# A nanobody against a Legionellaceae phosphoglycerate mutase

The surface that this nanobody covered on its target, a phosphoglycerate mutase from Legionellaceae, consisted mostly of loops, bordered by helical residues and a short piece of strand. It mixed aromatic rings, prolines and aliphatic side chains with scattered charges and exposed backbone. The structures described here are models, and every effect on binding was calculated rather than measured in an experiment.

Target sequence: MTRSIFKMPRIVFIRHAESVWNVSGQVQGSLSHPCITLSEKGVASVQPMLAALPKPQVLITSPLIRCKQTAEAWFGVPFDRIQIPTKVEPAMAEIKAGTYEGLYIKDLKDDPLWRVWMKHPATFPGFPEGEDLHAFSHRILRGAGEICAAYPHPNQTVCVFTHGVVMRVLKCFLANQDISQLWAHKVDNLEQIPLSEEQILKFQHFHQPKEVDIGLR

Starting nanobody: QVQLQESGGGLEQPGGSLRLSCATSGVTVSRLEPGWYRQAPGKQRELVATFLNSRKIEYADFVEGRFTISRDNAKNTVYLQMNGLRPEDTAVYYCHAYEFDERYLVYTEYWGQGTQVTVSS

Residues are numbered sequentially along each chain, not by an antibody scheme. At the start, the binder's CDR2 lay against the target's W21, L31 and H33 and formed a salt bridge with its E129. CDR3 stretched from the target's H33 and P34 past I65 to V88 and P90, while the binder's framework residue L47 rested on target C35. Each mutant was built on the best design so far, the incumbent, and compared with it.

## The target's H33 loop and V88 strand

The first mutant combined E33Y in CDR1 with Y98H in CDR3 and was predicted to bind far worse. The binder's E33 had only grazed target H33, but its Y98 had hydrogen-bonded to the backbone of target S32 and lain against H33, P34 and I65. The mutant could not be placed reliably, so its contacts were unknown. A bulky tyrosine or a smaller, more polar histidine might each have disturbed the fit, and neither was kept.

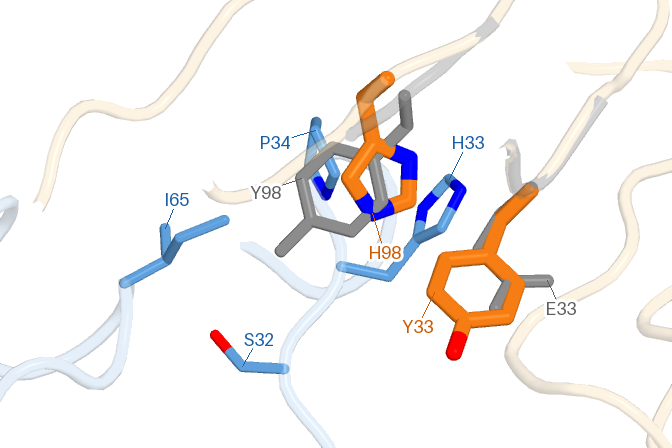
Y98H and E33Y laid onto the earlier design's pose near target S32, H33, P34 and I65, with old side chains in gray, new ones in orange and target residues in blue. Dashes in these pictures mark polar contacts in a single prediction; the description keeps to bonds found in a majority of the models.

L105D, in CDR3, was predicted to be neutral. The leucine had covered target V88 and P90, and its backbone had hydrogen-bonded to target K68. The aspartate made no consistent contact. The contacts did not explain why losing these cost so little, and the starting design remained the incumbent.

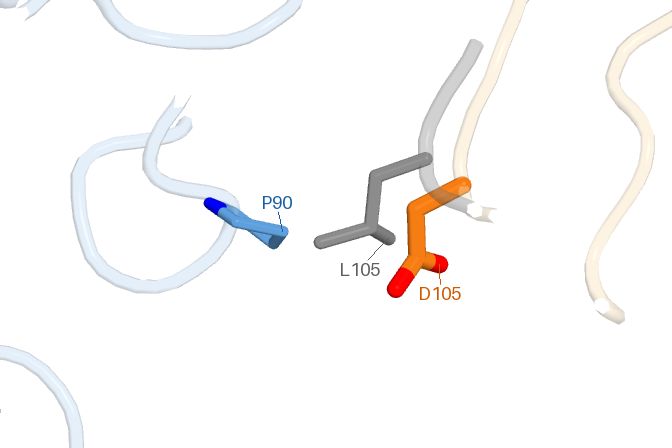
L105D near target P90, with the old binder laid onto the new pose.

Pairing L52I in CDR2 with Y98F gave a large predicted loss. The binder's L52 had nestled among target W21, L31, H33 and I36. Isoleucine branches closer to the backbone than leucine does, and phenylalanine lacks the hydroxyl of tyrosine. Conservative as both substitutions looked, no dependable model of the complex emerged and the blame could not be divided. Both were dropped.

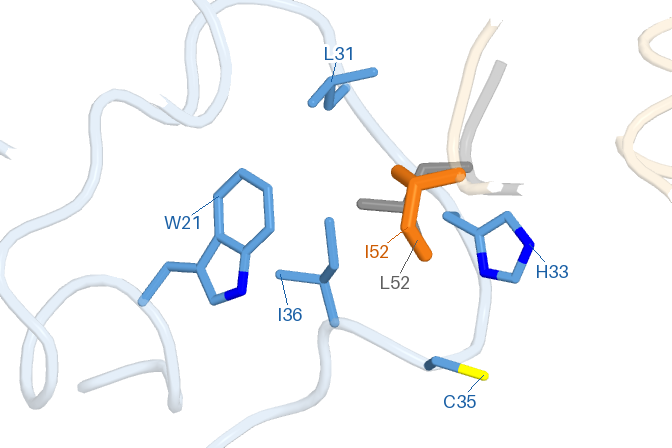
L52I beside target W21, L31, H33, C35 and I36.

## Around the target's W21 and P63

The mutant carrying E58M in CDR2 and F100Y in CDR3 was expected to be a stronger binder. The binder's E58 had skimmed target W21, and methionine made similarly light contact with W21 and C35. Where F100 had no lasting partner, Y100 settled against target P63, and the binder's Y107 gained a hydrogen bond to that proline's backbone. Either a closer CDR3 fit or the removal of a charge beside the tryptophan could have helped. The pair became the new incumbent.

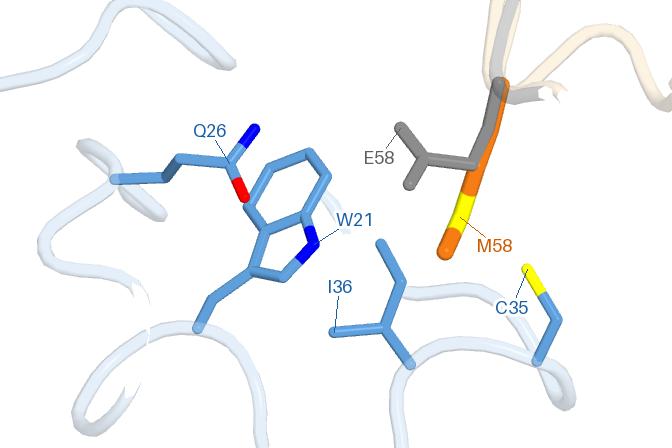
E58M with target W21, Q26, C35 and I36.

E33D together with L105G left predicted binding essentially unchanged. The shorter acid still only brushed target H33, and glycine reduced the leucine's packing against target V88 to faint contact with V88 and P63. Elsewhere, the binder's M58 closed onto target C35 and its Y107 hydrogen-bonded to target S32, which may have offset the missing side chain. This mutant was not carried forward.

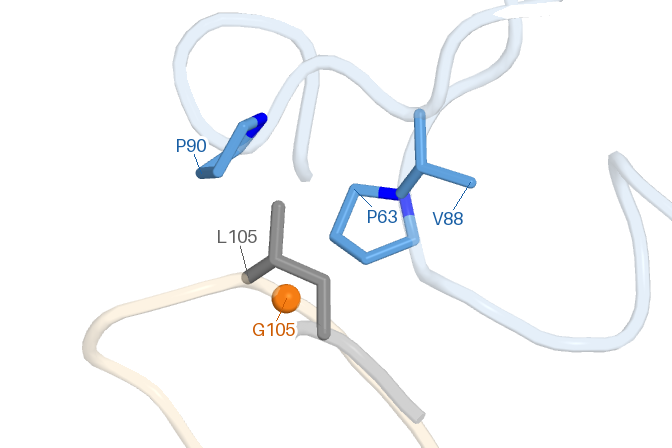
L105G near target P63, V88 and P90.

Combining E33D with Y107Q in CDR3 was predicted to be beneficial. The binder's Y107 had lain against target P63 and I65 while hydrogen-bonding to the P63 backbone. Glutamine gave up the packing, kept that bond and added another to target K68. The binder's D33 remained marginal to target H33, and its K56 lost contact with target T99. An amide can both donate and accept hydrogen bonds, which plausibly suited a site with a backbone carbonyl and a lysine, although Y107Q was not tested alone. Both substitutions entered the incumbent.

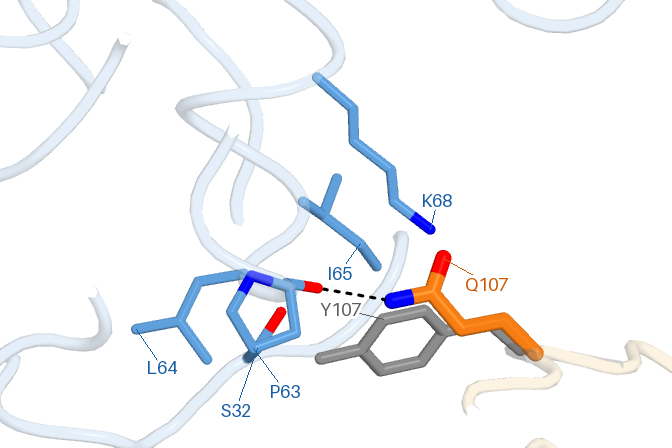
Y107Q among target S32, P63, L64, I65 and K68.

## CDR2 and the loops facing it

R55Y in CDR2, made with E109V in CDR3, was predicted to destabilize the complex severely. The binder's R55 had formed the salt bridge with target E129, whereas tyrosine merely approached target K96 and G98. Valine at 109 kept little of the glutamate's contact with target P34. The binder's Q107 gained packing against target K68, but its K56 left target E101. The broken salt bridge was a likely cause, though the shorter side chain at 109 may have shared responsibility. The incumbent stayed.

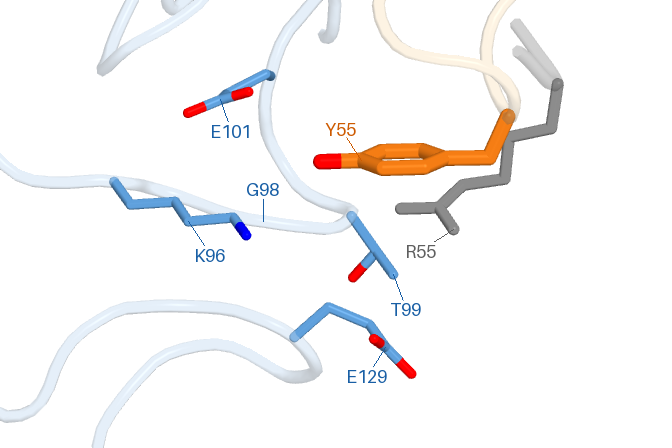
R55Y with target K96, G98, T99, E101 and E129.

On its own, L52F was predicted to bind worse. Phenylalanine met the same target residues as leucine, W21, L31 and H33, and the binder's D33 made fuller contact with that histidine. However, hydrogen bonds from binder T50 to target H33 and from binder Q107 to target K68 disappeared, as did the contact of binder K56 with target E101. The larger ring probably shifted the nanobody enough to strain polar contacts, even distant ones. Leucine was retained.

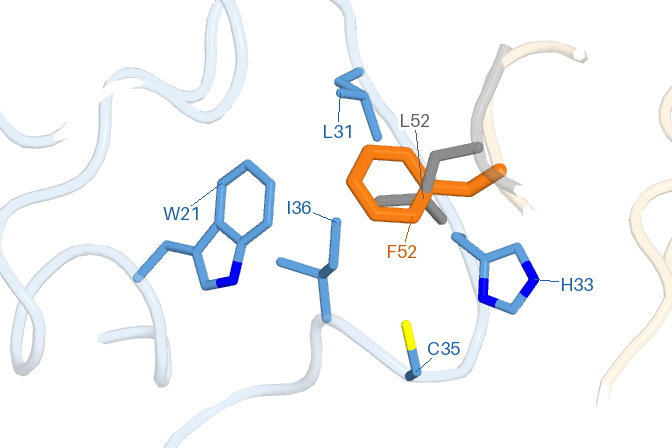
L52F against target W21, L31, H33, C35 and I36.

K56R made no appreciable difference to predicted binding. The binder's lysine had rested against target E101, while arginine hydrogen-bonded to the E101 backbone and reached target G102 and L103. Both are long, flexible cations, and this part of the interface appeared to accept either. The added contacts brought no advantage, so lysine stayed.

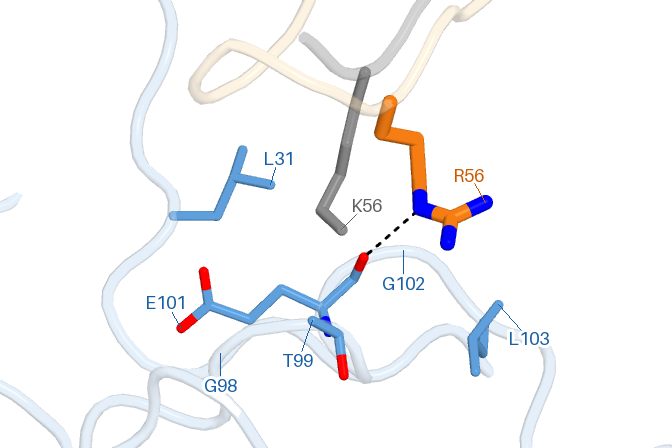
K56R beside target L31, G98, T99, E101, G102 and L103.

A predicted gain came from M58Q. Methionine had only lightly touched target W21 and C35, but glutamine lay against the W21 ring and hydrogen-bonded to target Q26. Because this was a single substitution, the credit belonged to it. A neutral amide seemed to supply the polar partner that methionine could not, without the charge of the original glutamate. Q58 joined the incumbent.

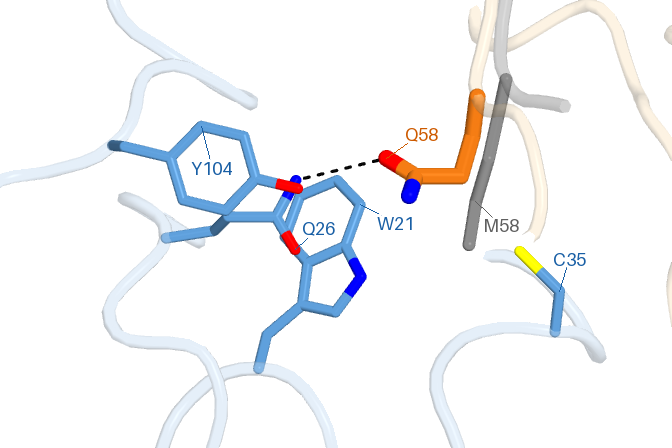
M58Q with target W21, Q26, C35 and Y104.

With T50I in CDR2, the nanobody was expected to be a much weaker binder. Threonine had both touched and hydrogen-bonded to target H33, and isoleucine preserved only the nonpolar contact. Both side chains branch at the beta carbon, so the result pointed to the missing hydroxyl, perhaps compounded by extra bulk. Covering a histidine while removing its hydrogen-bond partner is often costly. Threonine was kept.

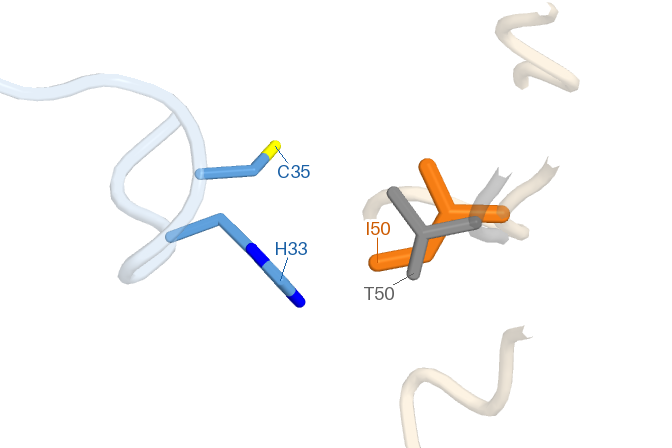
T50I next to target H33 and C35.

## From the target's L31 across to K68

For Y98W, the prediction was neutral. In the incumbent, the binder's Y98 lay against target H33, P34 and I65 but no longer bonded to the S32 backbone. Tryptophan kept the packing and restored that bond, and the binder's Y100 also met target S32. Meanwhile, its L105 came away from target V88 and P90. Gains in one part of CDR3 may have cancelled losses in another, and tyrosine remained.

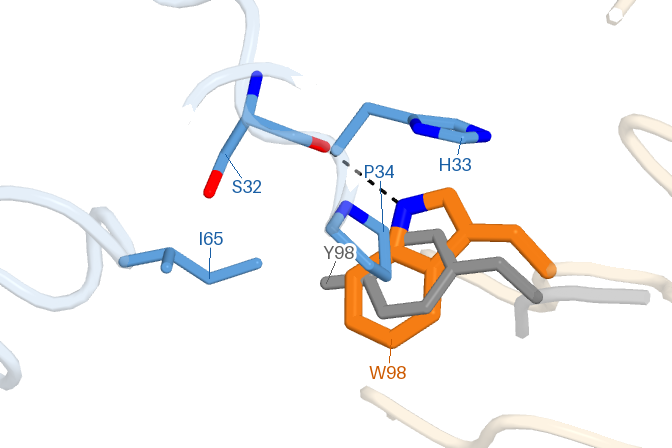
Y98W among target S32, H33, P34 and I65.

Y98F with the reversion Q107Y was predicted to be deleterious. The binder's F98 touched the same target residues as Y98, namely H33, P34 and I65. Tyrosine at 107 leaned on target I65 but lacked the glutamine's hydrogen bond to the P63 backbone. This agreed with a preference for glutamine at 107, although Y98F had now appeared in two mutants with predicted losses and could not be cleared. Neither was adopted.

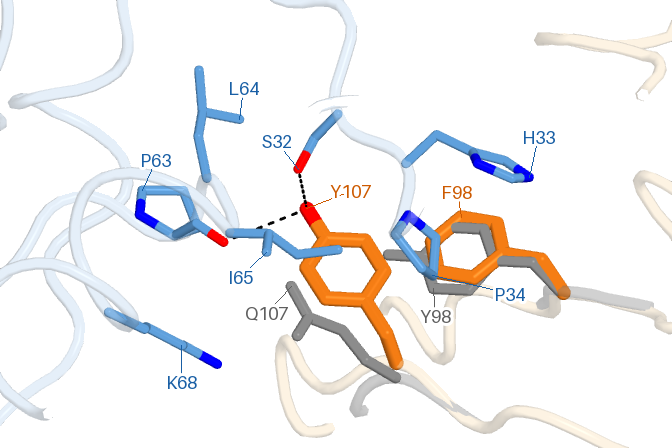
Y98F and Q107Y with target S32, H33, P34, P63, L64, I65 and K68.

The CDR2 pair L52I and N53L was expected to weaken binding. Isoleucine still met target W21, L31 and H33, and leucine replaced asparagine against target L31. The binder's T50 even gained contact with target C35, and its Q107 with target I65. These contacts did not account for the loss, though a poorer fit of isoleucine would agree with the earlier L52I mutant. The incumbent was unchanged.

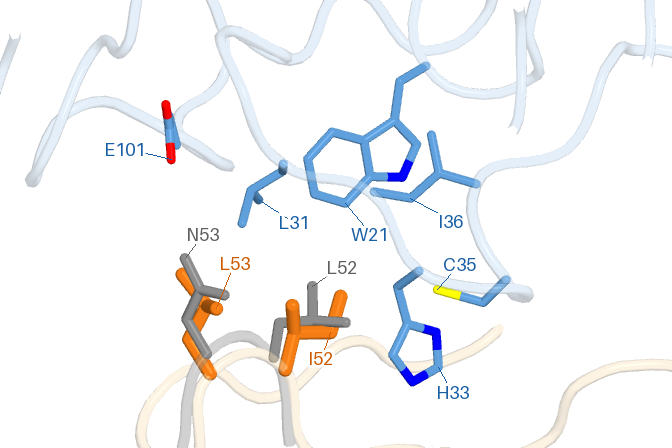
L52I and N53L near target W21, L31, H33, C35, I36 and E101.

L105G, this time alone, produced a large predicted loss. The leucine's packing against target V88 and P90 gave way to a glancing contact with target P63, and the binder's K56 left target E101. New interactions of binder Y98 with the target S32 backbone, binder E102 with target K96 and binder Q107 with target I65 did not compensate. Glycine had been tolerated alongside E33D when the binder still carried Y107 and M58, so its cost apparently depended on the surrounding sequence. It was not kept.

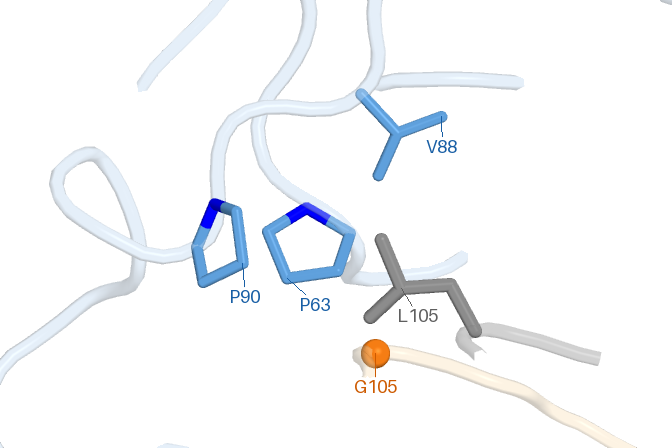
L105G beside target P63, V88 and P90.

S54R in CDR2, combined with L105D, was predicted to stabilize the complex. Neither serine nor arginine at 54 held a regular contact with the target. The binder's D105 lost target P90 but stayed against V88 and formed a salt bridge with K68, while its Q107 gained contact with target I65. L105D had been neutral in the starting design, where no such bridge formed, so the intervening substitutions may have positioned it differently. An indirect contribution from S54R could not be excluded, and both were carried forward.

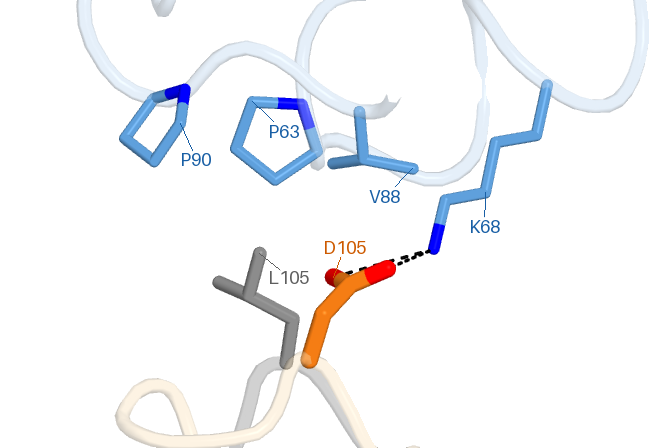
L105D with target P63, K68, V88 and P90.

## The whole interface

That mutant was the best design overall. It differed from the start by E33D, S54R, E58Q, F100Y, L105D and Y107Q, was predicted to bind far better, and had a confidently modelled interface.

Final nanobody: QVQLQESGGGLEQPGGSLRLSCATSGVTVSRLDPGWYRQAPGKQRELVATFLNRRKIQYADFVEGRFTISRDNAKNTVYLQMNGLRPEDTAVYYCHAYEYDERYDVQTEYWGQGTQVTVSS

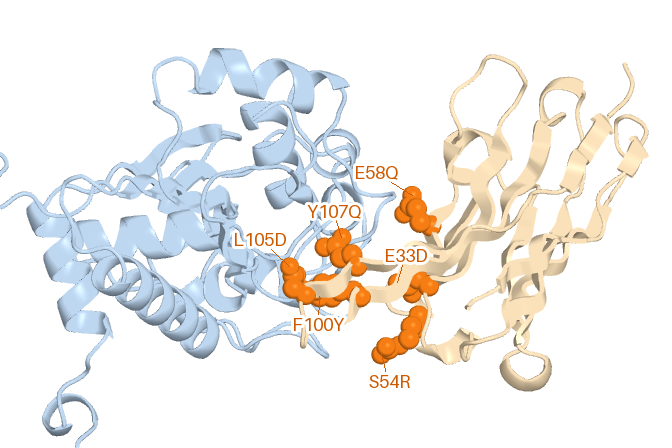
The final complex, with the target in pale blue, the binder in pale orange and side chains that differ from the start as orange spheres.

The predictions favored a closely fitted core around the target's H33. On the binder, this meant a small hydrogen-bonding threonine at 50, leucine at 52 against target W21 and L31, and tyrosine or tryptophan at 98 over target P34 and I65. Around that core they favored polar side chains with specific partners: binder Q58 for target Q26, Q107 for the target P63 backbone, R55 for target E129 and, in the later designs, D105 for target K68. Only Q58 among these was tested alone in the sequence that kept it. Binder position 56 accepted lysine or arginine.

The predictions argued against isoleucine at binder position 50, a larger ring at 52 and glycine at 105 in the later sequence. They also disfavored every combination containing L52I, Y98F, Y98H or R55Y. Extra contacts alone did not ensure a predicted gain, and a substitution that was neutral in one design could behave differently in another.